# A minibinder against the sheet and loops of a ketohydroxyglutarate aldolase

The binder covered a patch of β-strands and neighboring loops on ketohydroxyglutarate aldolase from Micrococcaceae, a surface that mixed aliphatic side chains with polar and charged ones. The target sequence may represent a single domain of the enzyme.

Target: MNQASPDSVSHTYIVTVTATYTAQMEQVVSSLESSGLRVNKVLNTLGQVIGHGNEQLRGQLEQIEGVQSVDEDKVYRLPSPKDPLQ

Starting minibinder, 92 residues: PLFRYRNYEYIGGENLITKSKLEKLKTKEERKNFFKKVALQILDIPESEVDYIRAEVERKGNTVDVEIYIRFKDEPDAYEGYGMTFVIRPDQ

The predicted pose of the binder on its target:
């Protein structure tokens, strides 16, 4: 078992993949994992990879070929849950 | 009464869409179909398990509110509801 995550707070990252690399998501995912991102979901329709890692990882991810941007899960506000349908 | 109604769950966290990707969706139908696919991927639900899926999509300034209702083939008497809010990220 490889413990790629350090010992600090785990951050959730949203990695946006460039349009030219969305047909090669598997390659981009492999590169992200090799840099230490613990991949949680691959959202092919959005062209995004969701994963976890330490705070320092962000800068490394941004340098990976095929990565357009890296955002942290703090860029939006959660609304209240909606009531069920009647 | 609507005893067939099911659970409703809000999916928080990692919901982001780029402005350019959103703007490529020219019609309401295109937006609904896009977000149905996105929702199934976020929820890790195979399309083969879905009997019926409906999406309501509404843009509110810098967000897109999406409500998804799914009826599964193996539970035809119930719907599952999911709410998601996507923050619109500028492309640059």

All structures and outcomes here were computed, and none was tested by experiment.

In the starting model, the binder's second strand lay against target I14, L46, Q48 and D71, while its third helix met the stretch from target K41 to L46. Its fifth strand also reached target D71. Each variant was compared with the current lead, initially this design.

## The second strand

L16V shortened a binder leucine that rested on target I14 and D71 and made a backbone hydrogen bond to Q48. Predicted binding was greatly reduced, and the binder could not be placed reliably. Valine keeps the same backbone groups, so its shorter reach or β-branching was the likelier cause.

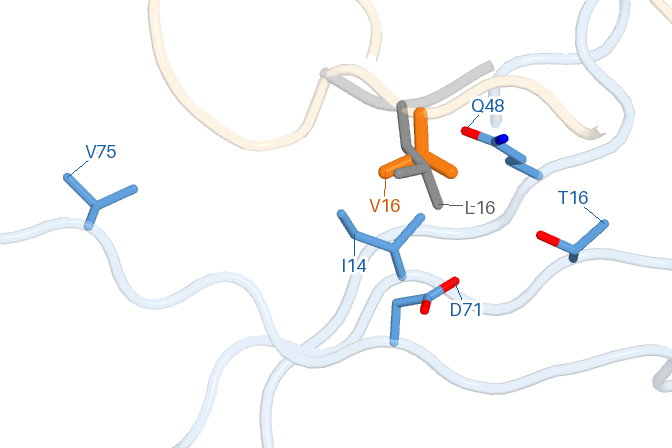
Binder L16V near target I14, Q48 and D71, with the old side chain gray, the new one orange and target residues blue. The close-ups each come from a single predicted structure, whose polar contacts are dashed; only those that persist from model to model count as bonds in the text.

Next door, I17N put an amide in place of the isoleucine that touched target L46. This variant was far inferior by the score and had no dependable pose. A polar group probably made a poor partner for that leucine.

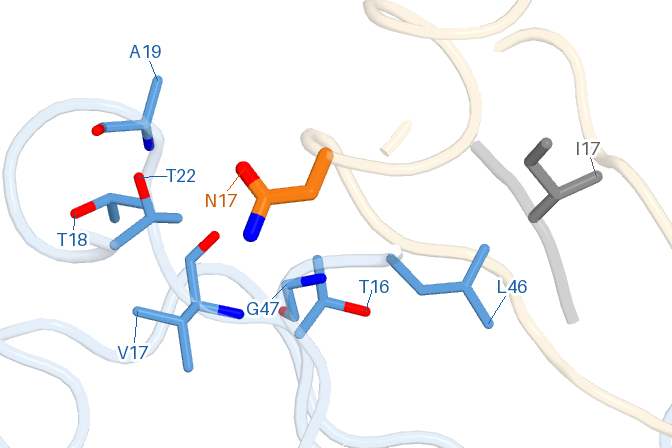
I17N laid onto the lead's pose, with target T22, L46 and G47.

I17W offered target L46 a large aromatic ring instead of the isoleucine. It was predicted to diminish binding sharply, leaving the docking uncertain. Hydrophobicity alone seemed insufficient, and the indole may have been too bulky.

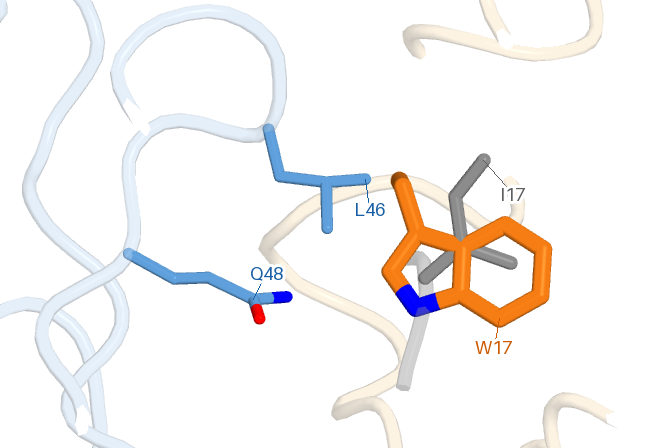
I17W beside target L46 and Q48.

I17L kept the volume of the side chain facing target L46 but moved its branch point. Predicted binding again fell steeply, with no convincing complex. This suggested a need for isoleucine's particular shape, or for the strand preference that comes with β-branching.

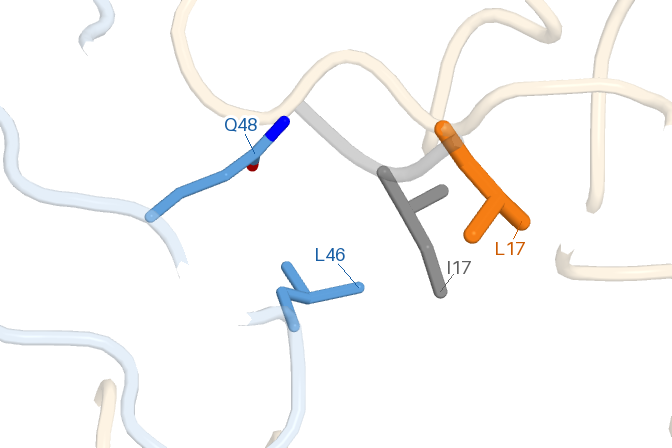
I17L beside target L46 and Q48.

## Around target T45 and L46

In the binder's third helix, V38A trimmed a valine that sat against target T45 and L46. The substitution was expected to enhance affinity, and the variant became the current lead. Alanine kept both contacts as the pose shifted. Binder F86 gained target L46 and binder K60 approached the like-charged target K82, while binder Y10, E14 and V87 lost target L78, I50 and Y76, respectively. The smaller, helix-favoring residue may have let the binder settle better around the target loop.

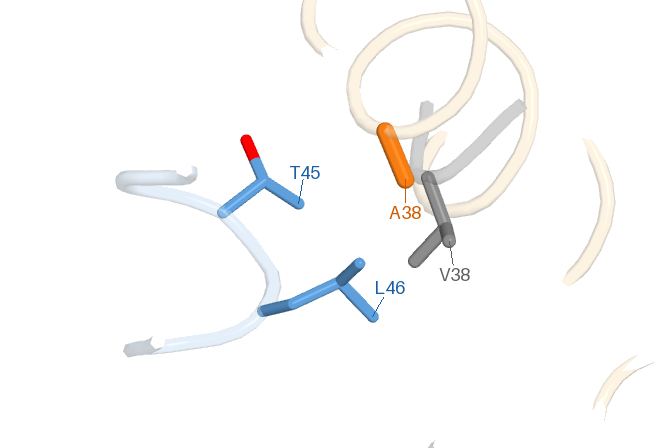
V38A with target T45 and L46.

With A38 in place, I17N again replaced the isoleucine next to target L46. Predicted binding was much reduced, and no reliable pose emerged. The altered helix had apparently not relaxed the demands on the strand.

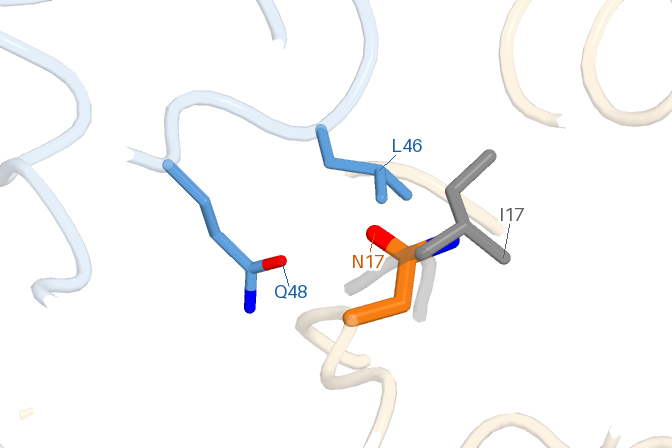
I17N with target L46 and Q48.

## The loop at target D73 and the third helix

E14I+K28L changed a loop glutamate that touched target I14 and D73, along with a third-helix lysine that had no persistent target contact. The pair was superior by the score, and both were carried forward. The new isoleucine kept those neighbors and added a backbone hydrogen bond to target D73, and the shifted pose separated binder K60 from target K82. Removing a carboxylate from beside an aspartate plausibly helped, although the effects of the two substitutions could not be separated.

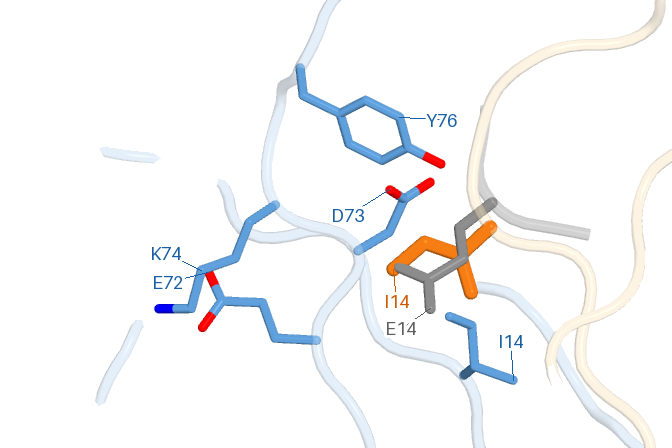
Binder E14I with target I14, E72 and D73.

A38M lengthened the alanine lying against target T45 and L46. It was expected to reduce affinity severely, and the binder's placement became uncertain. Together with alanine's advantage over valine, this pointed to little spare room between helix and loop.

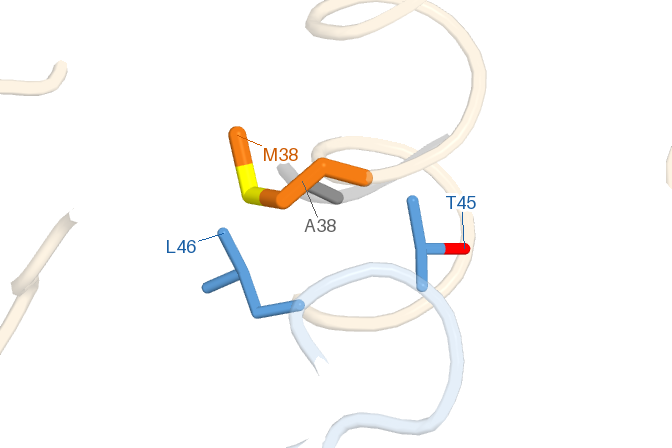
A38M with target T45 and L46.

## Side chains of the fifth strand and third helix

R89K exchanged a fifth-strand arginine that hydrogen-bonded to target S69 and lay against D71, forming a salt bridge with it. Predicted binding was essentially unchanged, so the lead kept arginine. In a shifted pose, lysine lost the packing but made both polar interactions, suggesting that either cation could serve.

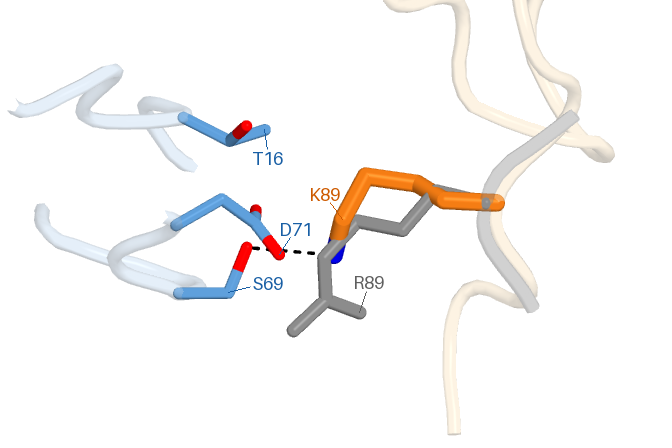
R89K with target T16, S69 and D71.

F34A+R89N removed a third-helix ring that covered target T45 and L46, and replaced the arginine at target S69 and D71 with a short neutral amide. The combination was far inferior by the score and yielded no trustworthy complex. Lost hydrophobic packing, lost charge pairing or both could have been responsible.

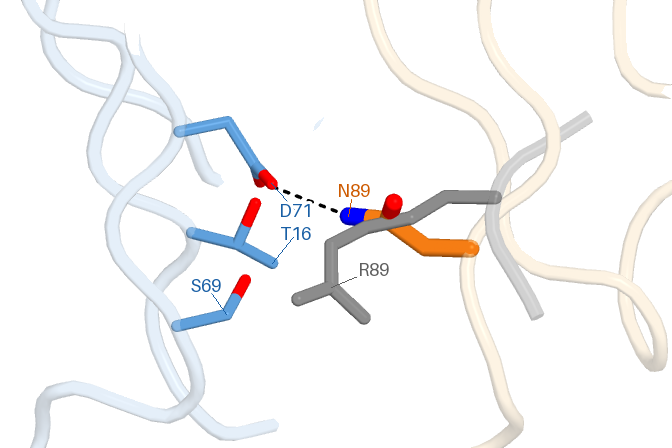
R89N with target T16, S69 and D71.

Q41E placed a charge on the third helix, where glutamine touched target L43, N44 and T45 and hydrogen-bonded to T45 and to the backbone of N44 and T45. Predicted binding stayed about level, and the substitution was not retained. The pose moved, but glutamate was modelled with the same contacts, so side-chain shape may have mattered more than charge.

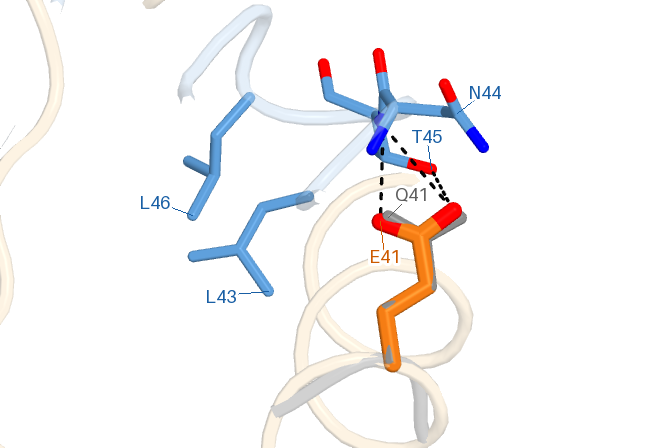
Q41E with target L43, N44 and T45.

R89Y put a phenol where arginine had engaged target S69 and D71. It was predicted to diminish binding. The binder shifted, and tyrosine lay against target S69 and hydrogen-bonded to it but no longer engaged D71. Since lysine had been tolerated, the missing salt bridge was the likely cost.

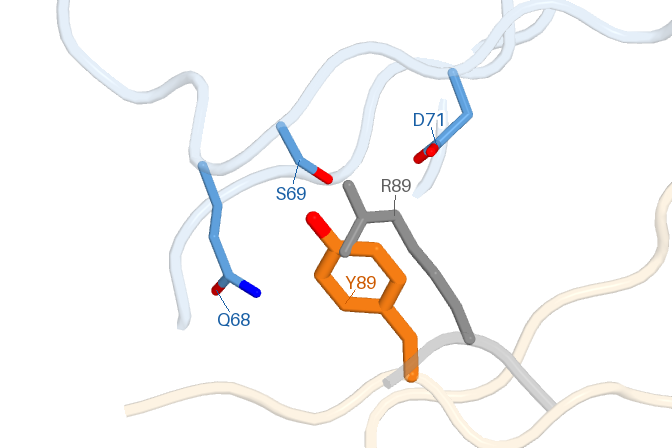
R89Y with target Q68, S69 and D71.

## Aliphatic contacts around target I14, L43 and L46

L16M+A38T altered both the strand leucine on target I14 and D71 and the helix alanine on target T45 and L46. Predicted binding dropped markedly. In the rearranged complex, methionine retained target I14 and the backbone bond to Q48 but lost D71. Threonine touched target L46 and hydrogen-bonded to T45, while binder K37 and Q41 ceased to pack against T45. Crowding at position 38 would fit the valine and methionine results there, but L16M could also have contributed.

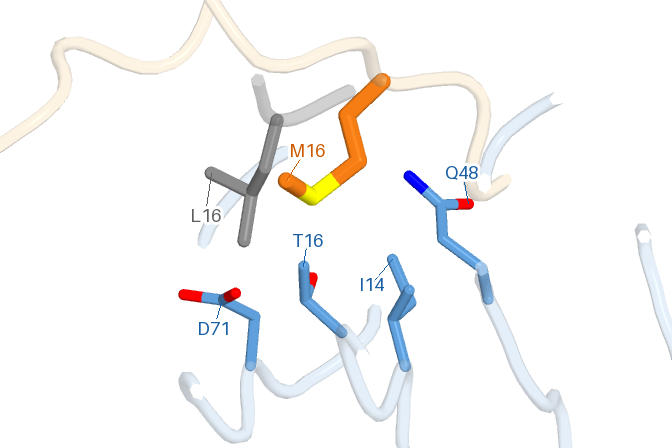
L16M with target I14, Q48 and D71.

L2P+I42R changed a first-helix leucine with no lasting target contact and a third-helix isoleucine that leaned on target L43 and made a backbone hydrogen bond to target K41. The pair was expected to reduce affinity greatly. Arginine made neither interaction and sat near the positive charge of target K41, and binder L16 lost target I14 as the pose moved. Repulsion and lost packing offered a reasonable explanation, though proline might also have disturbed the first helix.

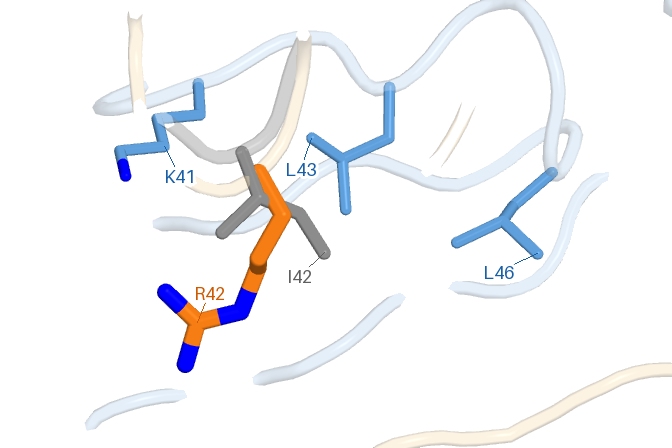
I42R with target K41, L43 and L46.

Binder I14L replaced the loop isoleucine that contacted target I14 and D73 and made a backbone hydrogen bond to the latter. This was predicted to boost binding, and the variant became the current lead. The pose shifted, but leucine made the same contacts, so these did not explain the gain.

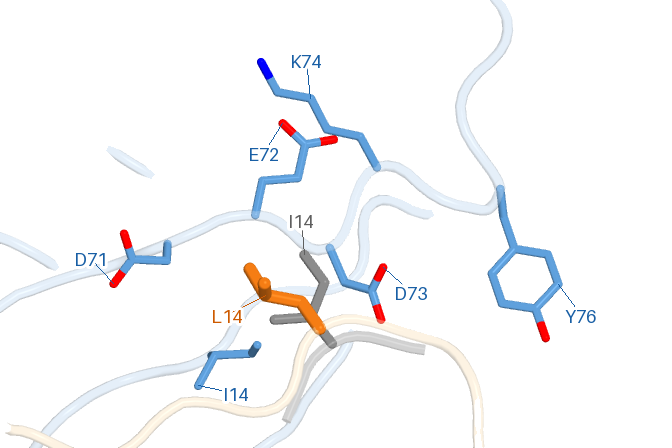
Binder I14L with target I14, D71 and D73.

## The second and fifth strands

I17K introduced a flexible, charged side chain where isoleucine met target L46. The variant was far inferior by the score, with no well-defined docking. Lysine presumably supplied neither the compact shape nor the nonpolar tip suited to that contact.

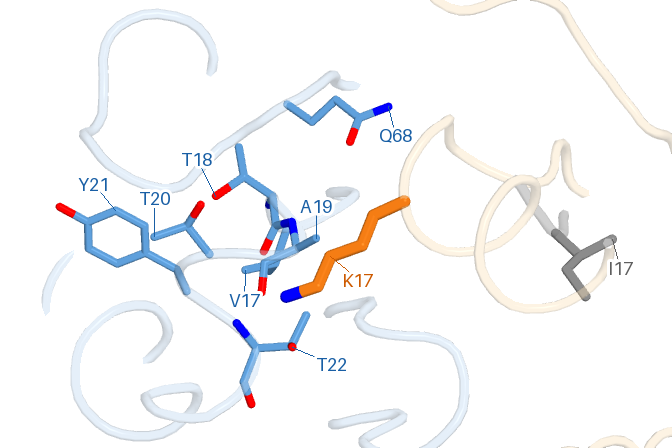
I17K laid onto the lead's pose, with target T18, T22 and Q68.

R89K was revisited with binder L14 present, again replacing the arginine at target S69 and D71. It made no appreciable difference to predicted binding, and arginine stayed. Lysine preserved the hydrogen bond and salt bridge, which probably sufficed, although binder Q41 no longer packed against target N44.

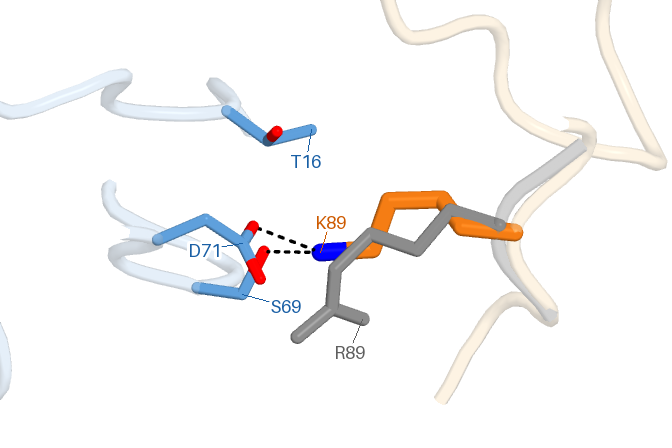
R89K beside target T16, S69 and D71.

I17Y substituted a flat aromatic side chain for the isoleucine against target L46. Predicted binding was strongly reduced, and no credible pose was obtained. As with tryptophan, the ring was probably a poor match for the space isoleucine had filled.

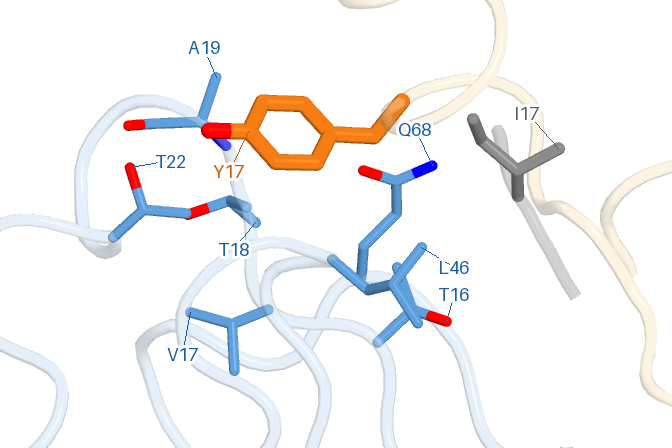
I17Y laid onto the lead's pose, with target T22, L46 and Q68.

## The interface as a whole

The best design carried E14L+K28L+V38A relative to the start. It was far superior to that design by the score, and its interface was predicted with confidence.

Final sequence: PLFRYRNYEYIGGLNLITKSKLEKLKTLEERKNFFKKAALQILDIPESEVDYIRAEVERKGNTVDVEIYIRFKDEPDAYEGYGMTFVIRPDQ

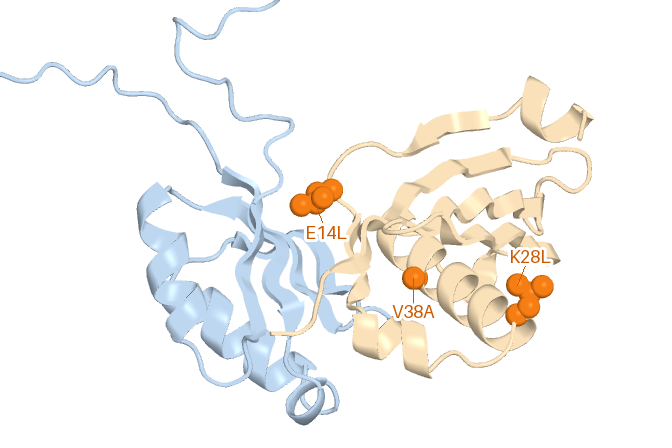
The final complex, with the target pale blue, the binder pale orange and side chains that differ from the start as orange spheres.

The predictions favored a close, largely nonpolar fit around target T45 and L46, supplied by binder I17, F34, A38 and F86. Position 17 accepted no replacement tried, not even leucine, and position 38 did best with a small alanine. F34 was changed only in a pair and F86 never, so the case for those rings rested mainly on their contacts. Nearby, glutamine or glutamate at binder position 41 hydrogen-bonded to the target loop, and binder I42 covered target L43.

Around target I14, the models preferred leucine at binder positions 14 and 16, while arginine or lysine at position 89 paired with target D71 and S69. They argued against bulk at position 38, valine at 16 and loss of the positive charge at 89. More tentatively, since the evidence came from paired substitutions, they disfavored an acidic side chain beside target D73 or a basic one beside target K41.